Mutating a nanobody against a TetR family regulator

The target is a TetR family transcriptional regulator from Paenibacillaceae, possibly just one domain of it.

Target sequence: MDGFQRRKEKKKQAILSGALALCMRSGFQNTTVAEVAAEAGVSKVTIFNYFGSKEELIREVVVYWLTEMYERSRAIVESDRDFETKMQQLMFMKSHEMNEYSRAFIDEIMEEFSRSDSRIQELYMKQGVALYEKLFAQGKEEGVIAPNISLAAMMVYLNVFSEGMRHKSVYDSVIPFTQEIMDMFLYGLAGRGNAGRERTTQEFDEKE

Starting nanobody: EVQLVESGGGLVQAGGSLRLSCVASGIFLAFGWNAWYRQPPGNERDWVATIYFLTTRYADSVKGRFTVSRDNAKNTLYLQMNSLEPEDTATYYCWDFLFFIWGQGTLVTVSS

All structures and binding effects here are computed predictions, and none has been measured.

The first design carries L98F in the nanobody's CDR3 (numbering runs sequentially along each chain). If this mutation were made, binding would probably be about the same. Leucine rests against target M155, and the larger phenylalanine also reaches M125 and N159, without evident benefit. The starting nanobody remains the template, the best design so far, on which the next is built.

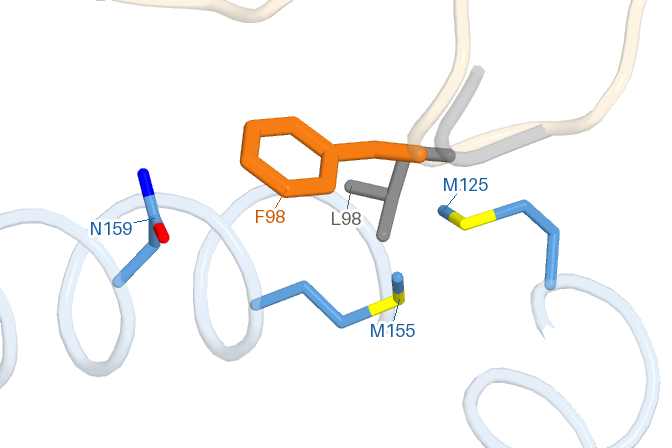
L98F beside target M125, M155 and N159, with the old side chain gray, the new one orange and target residues blue. The close-ups each come from a single predicted structure, whose polar contacts are dashed; the text goes by what most predictions agree on, which may be fewer bonds.

The F97I/L98I variant, with both mutations in CDR3, shows far poorer predicted binding. In the template, binder F97 lies against target F113, S114, Q121 and M125, and L98 against M155. The variant cannot be placed reliably, so its contacts are unknown. Isoleucine branches close to the backbone and may fit one or both sites badly.

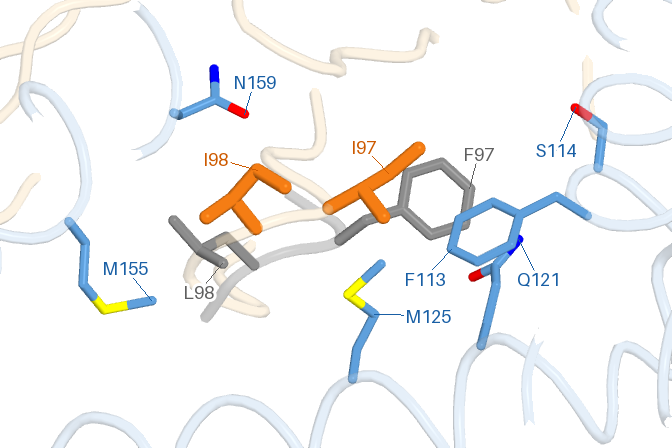
F97I and L98I with target F113, M125 and M155.

Following R57H in CDR2 and F100A in CDR3, the nanobody is predicted to bind more strongly. Histidine gives up arginine's salt bridges to target D107 and E111 but still touches both and hydrogen-bonds to E111. Position 100 moves from target Q121 and E122 to M125 and K126, while binder W95 gains contact with E122. Losing bulk may let the loop settle, though neither mutation can be credited alone. This design becomes the template.

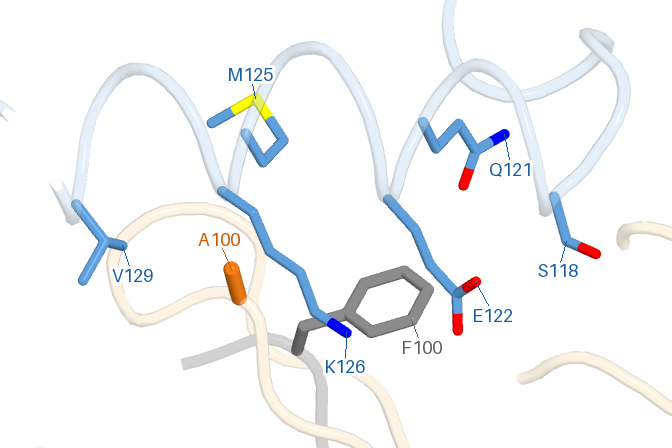
F100A with target Q121, E122, M125 and K126.

If Y52R and F53Y were made in CDR2, binding would probably be little changed. Arginine trades tyrosine's hydrogen bond to target E163 for salt bridges with D107 and E163, but sits near the positive R166. The new Y53 hydrogen-bonds to target N159 and E163. Charge repulsion and the cost of shedding water may offset these gains. The template stays.

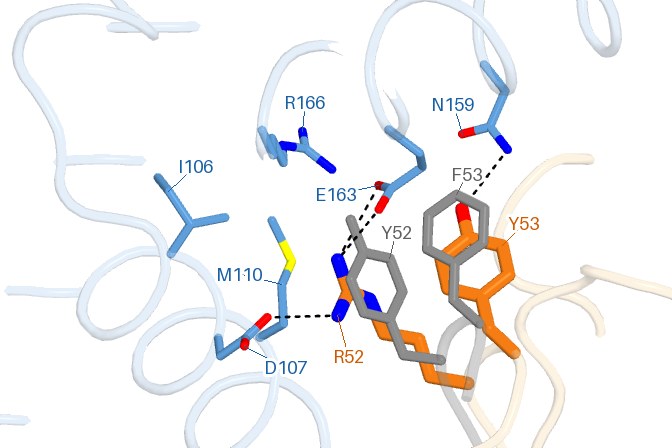
Y52R and F53Y with target D107, N159, E163 and R166.

The Y52F/H57F variant shows much poorer predicted binding. No trustworthy pose emerges, but phenylalanine can form neither the hydrogen bond from binder Y52 to target E163 nor that from H57 to E111. This acidic surface may need polar partners.

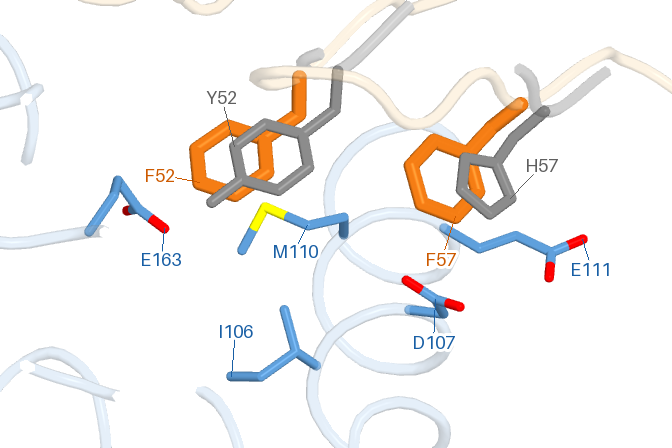
Y52F and H57F with target D107, E111 and E163.

Following A100Y, the nanobody is expected to bind far more weakly. Alanine sits against target M125 and K126, whereas the tyrosine variant has no dependable placement. Crowding is plausible, although the starting design accommodated phenylalanine here with different contacts.

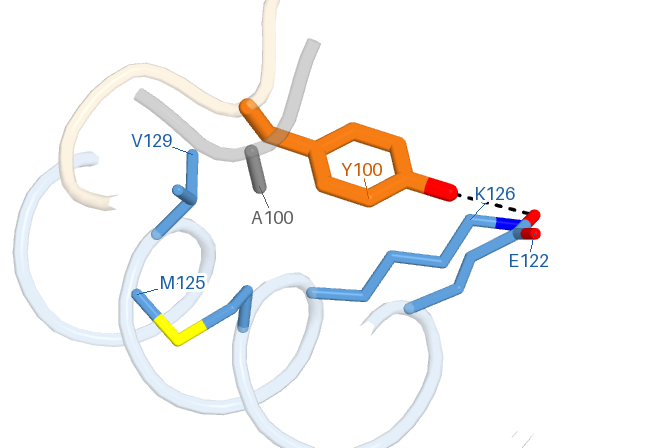
A100Y with target M125 and K126.

If W95K and L98Y were made in CDR3, binding would probably be compromised. Lysine forms a salt bridge with target E122 but loses tryptophan's contact with M125. Tyrosine keeps target N159 and loses M155, and binder Y37 loses its hydrogen bond to Q121. The new charge pair seems a poor trade for these losses.

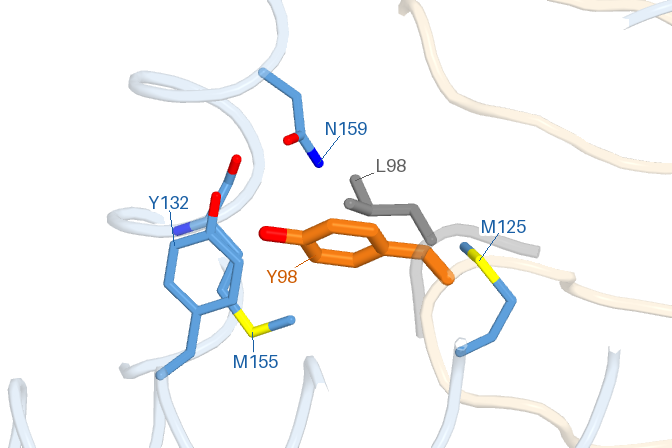
L98Y with target M155 and N159.

The F53S/F97N variant shows far poorer computed binding. The template's F53 leans on target E163, and its F97 on F113, Q121 and M125. Small polar side chains would probably cover less of these surfaces, but the pose is too uncertain to confirm that.

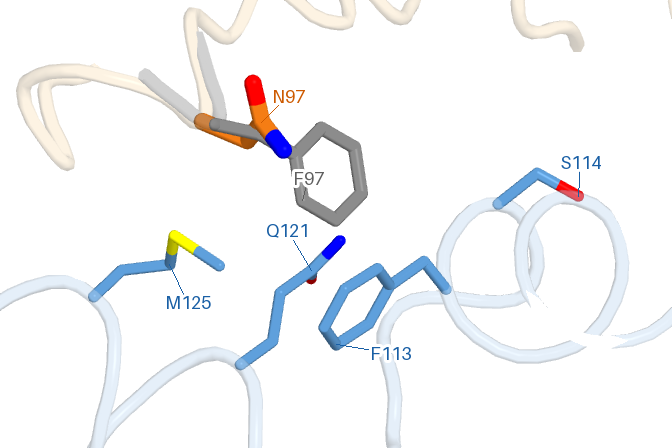
F97N with target F113, Q121 and M125.

Following H57Y, the nanobody is predicted to bind more strongly. Tyrosine still touches target D107 and E111, switches the hydrogen bond from E111 to D107, and adds contact with M110. A ring with a polar tip seems to suit a site where methionine adjoins acidic residues. The mutation joins F100A in the template.

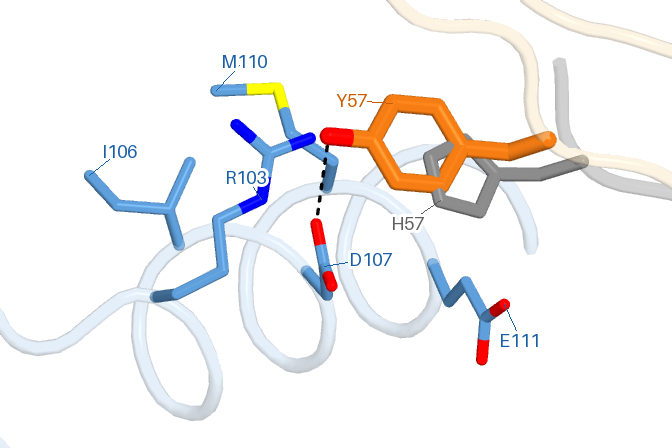
H57Y with target D107, M110 and E111.

If Y57G and L98F were made, binding would probably be severely compromised. Glycine loses target D107 and M110 and only grazes E111, while F98 keeps N159 but loses M155. Since L98F alone made little difference in the starting design, removing the tyrosine is the likelier cause.

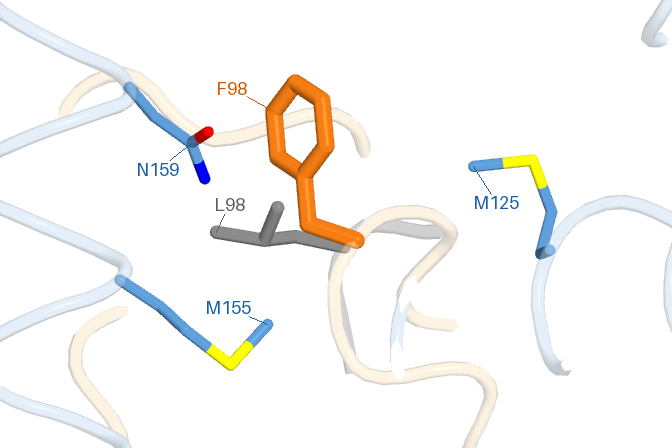
L98F with target M125, M155 and N159.

The F31Y/F97M variant shows much poorer predicted binding. In CDR1, F31 touches target V160 and hydrogen-bonds to N159 through its backbone, but tyrosine holds no lasting contact. Methionine at 97 retains target F113, Q121 and M125, though perhaps less snugly than a ring. Either mutation could contribute.

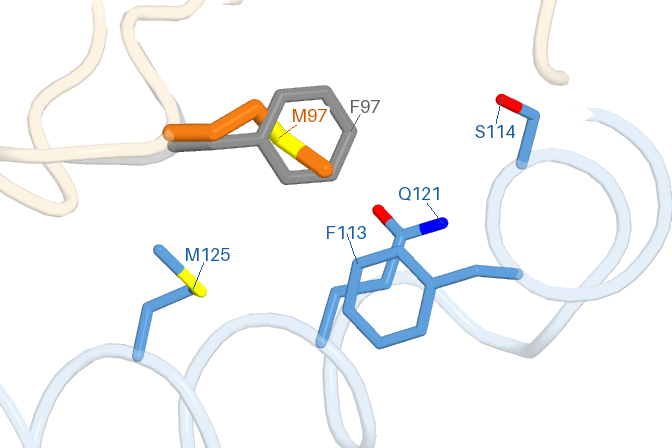
F97M with target F113, Q121 and M125.

Following F28N in CDR1 and F97G, the nanobody is expected to bind far more weakly. Asparagine only brushes target V156, where phenylalanine packed, and glycine scarcely reaches target Y124 and M125. The nanobody shifts, and binder W95, F99 and A100 also lose contacts, suggesting that one or both rings help position their neighbours.

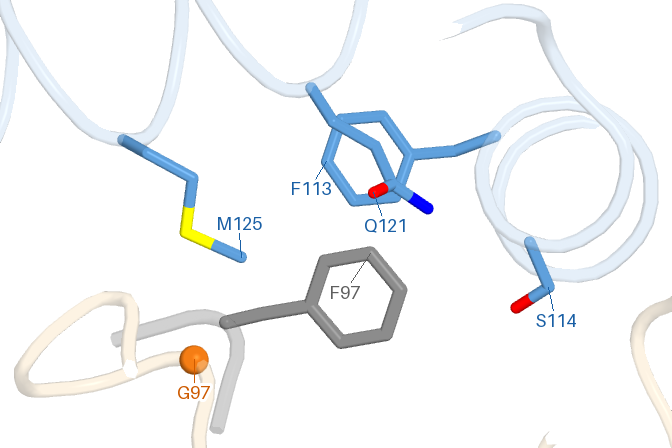
F97G with target F113, Q121 and M125.

If F31D were made, binding would probably be greatly weakened. Phenylalanine offers a nonpolar face to target V160, whereas aspartate brings a charge that is costly to bury. That mismatch is a reasonable guess, since no convincing pose is found.

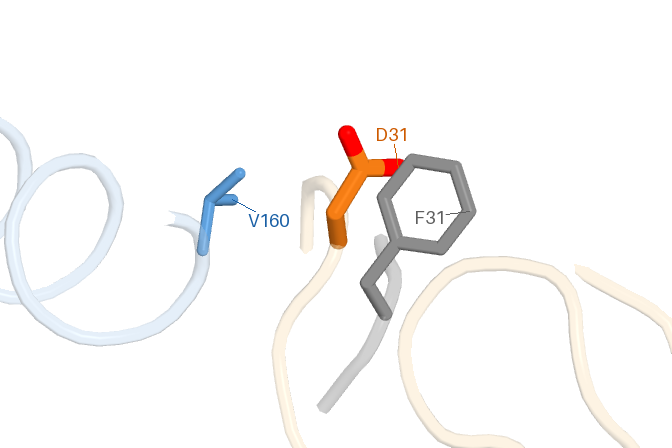
F31D with target V160.

The F53S/A100Y variant shows far poorer modelled binding. Serine loses phenylalanine's hold on target N159 and E163. Tyrosine lies against target V129 and M155 instead of M125 and K126, and binder F97 loses M125. A100Y was already damaging alone in an earlier template, so the serine's share is unclear.

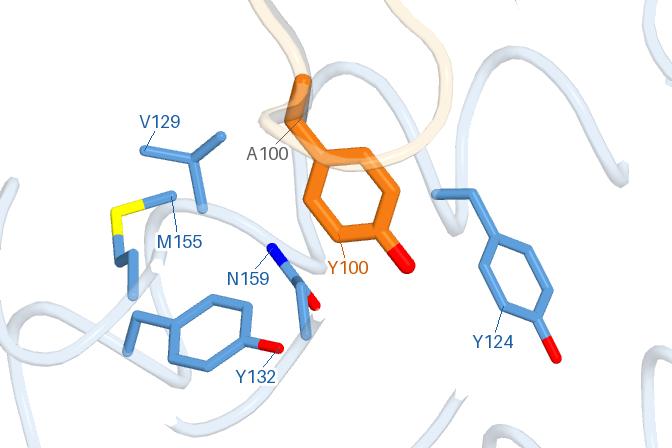
A100Y with target V129 and M155, the old binder laid onto the new pose.

Following F97I alone, the nanobody is predicted to bind far more weakly. Isoleucine keeps target F113 and reaches Y124 but loses Q121 and M125. The pose shifts, taking binder W33 off F113 and M125 and breaking the hydrogen bond from binder Y37 to the S114 backbone. Being hydrophobic is apparently not enough here, and the flat ring's shape seems to matter.

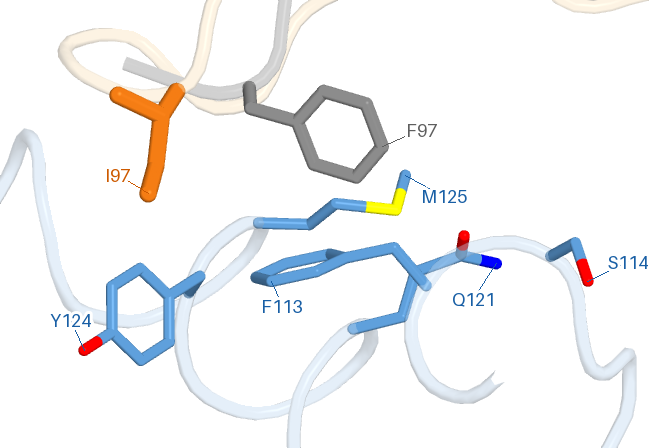
F97I with target F113, Q121, Y124 and M125.

If Y57N and F97Y were made, binding would probably be badly compromised. Asparagine is unlikely to span target D107, M110 and E111 as tyrosine does, and Y97 would bring a hydroxyl toward the nonpolar F113 and M125. Without a reliable pose, both explanations remain tentative.

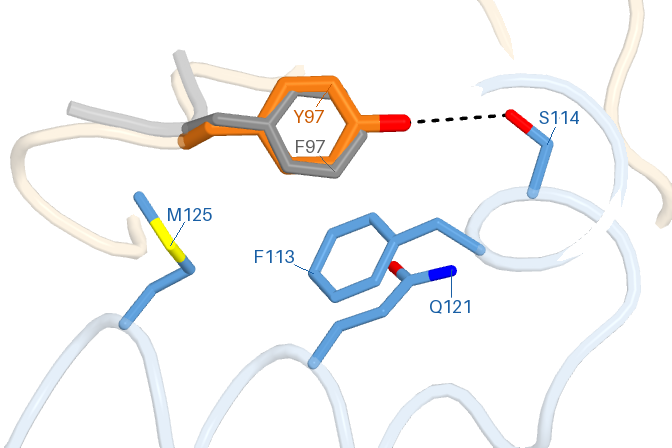
F97Y with target F113, Q121 and M125.

The Y52K variant shows poorer predicted binding. Lysine keeps target M110 and replaces the hydrogen bond to E163 with a salt bridge, but approaches the like-charged R166. Binder L98 also loses M155. Arginine was tolerated here alongside F53Y in an earlier template, perhaps because it reached D107 as well.

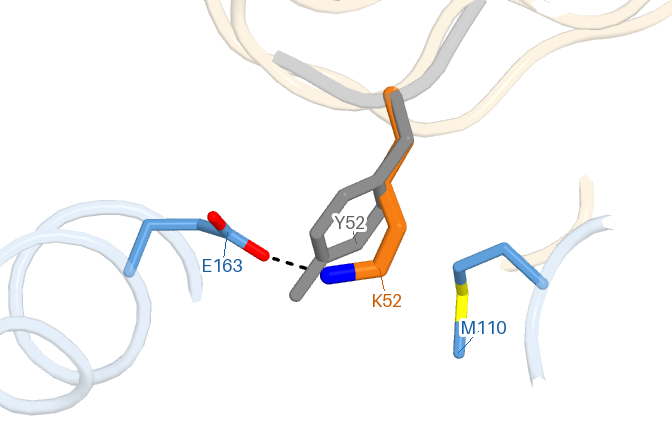
Y52K with target M110 and E163.

Following W33I in CDR1, the nanobody is expected to bind far more weakly. Tryptophan spans target M110, F113 and M125, while isoleucine touches only M110. The broad indole ring is probably needed to cover this hydrophobic patch.

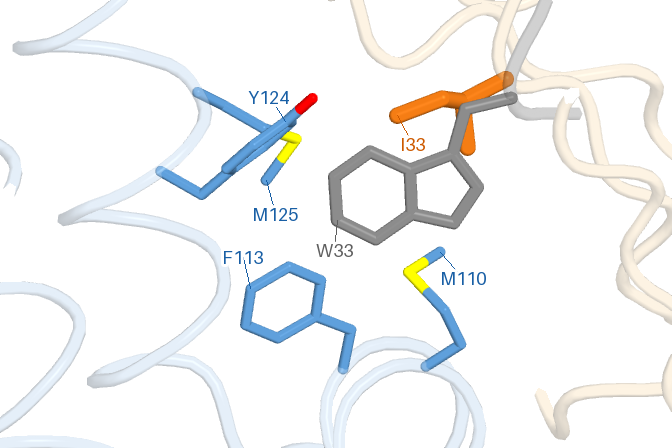
W33I with target M110, F113 and M125.

The best design overall is the last template, which differs from the start by R57Y (reached through histidine) and F100A. Its predicted binding is far better than the starting nanobody's, with moderate confidence in the modelled interface.

Final nanobody: EVQLVESGGGLVQAGGSLRLSCVASGIFLAFGWNAWYRQPPGNERDWVATIYFLTTYYADSVKGRFTVSRDNAKNTLYLQMNSLEPEDTATYYCWDFLFAIWGQGTLVTVSS

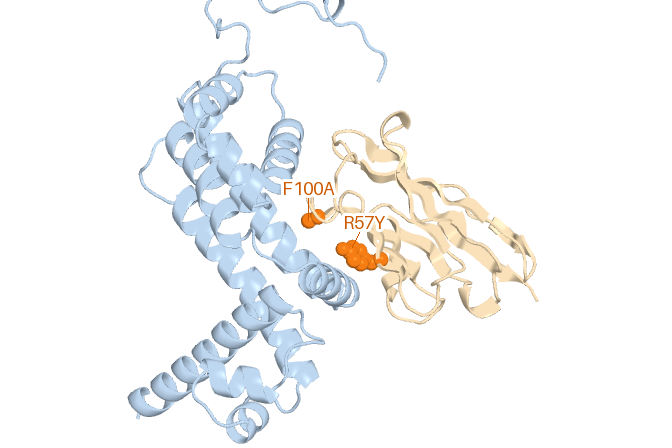
The final complex, with the target pale blue, the binder pale orange and side chains that differ from the start as orange spheres.

On this helical target surface, the predictions favor broad aromatic side chains over the patch formed by M110, F113 and M125. Binder W33 and F97 fill that role, and isoleucine is a poor substitute for either. They also favor keeping binder F31 against target V160, with no negative charge there. Binder F28, F53 and W95 look worth retaining, though they were only changed in pairs. Position 98, by target M155, can take leucine or phenylalanine, while position 100, by M125 and K126, appears to suit alanine rather than tyrosine.

Along the acidic stretch of target D107, E111 and E163, the predictions favor tyrosines at binder positions 52 and 57, which combine packing with hydrogen bonding. They argue against stripping both positions of polar groups, shrinking the core rings, or trading packing for salt bridges, particularly with a lysine near target R166.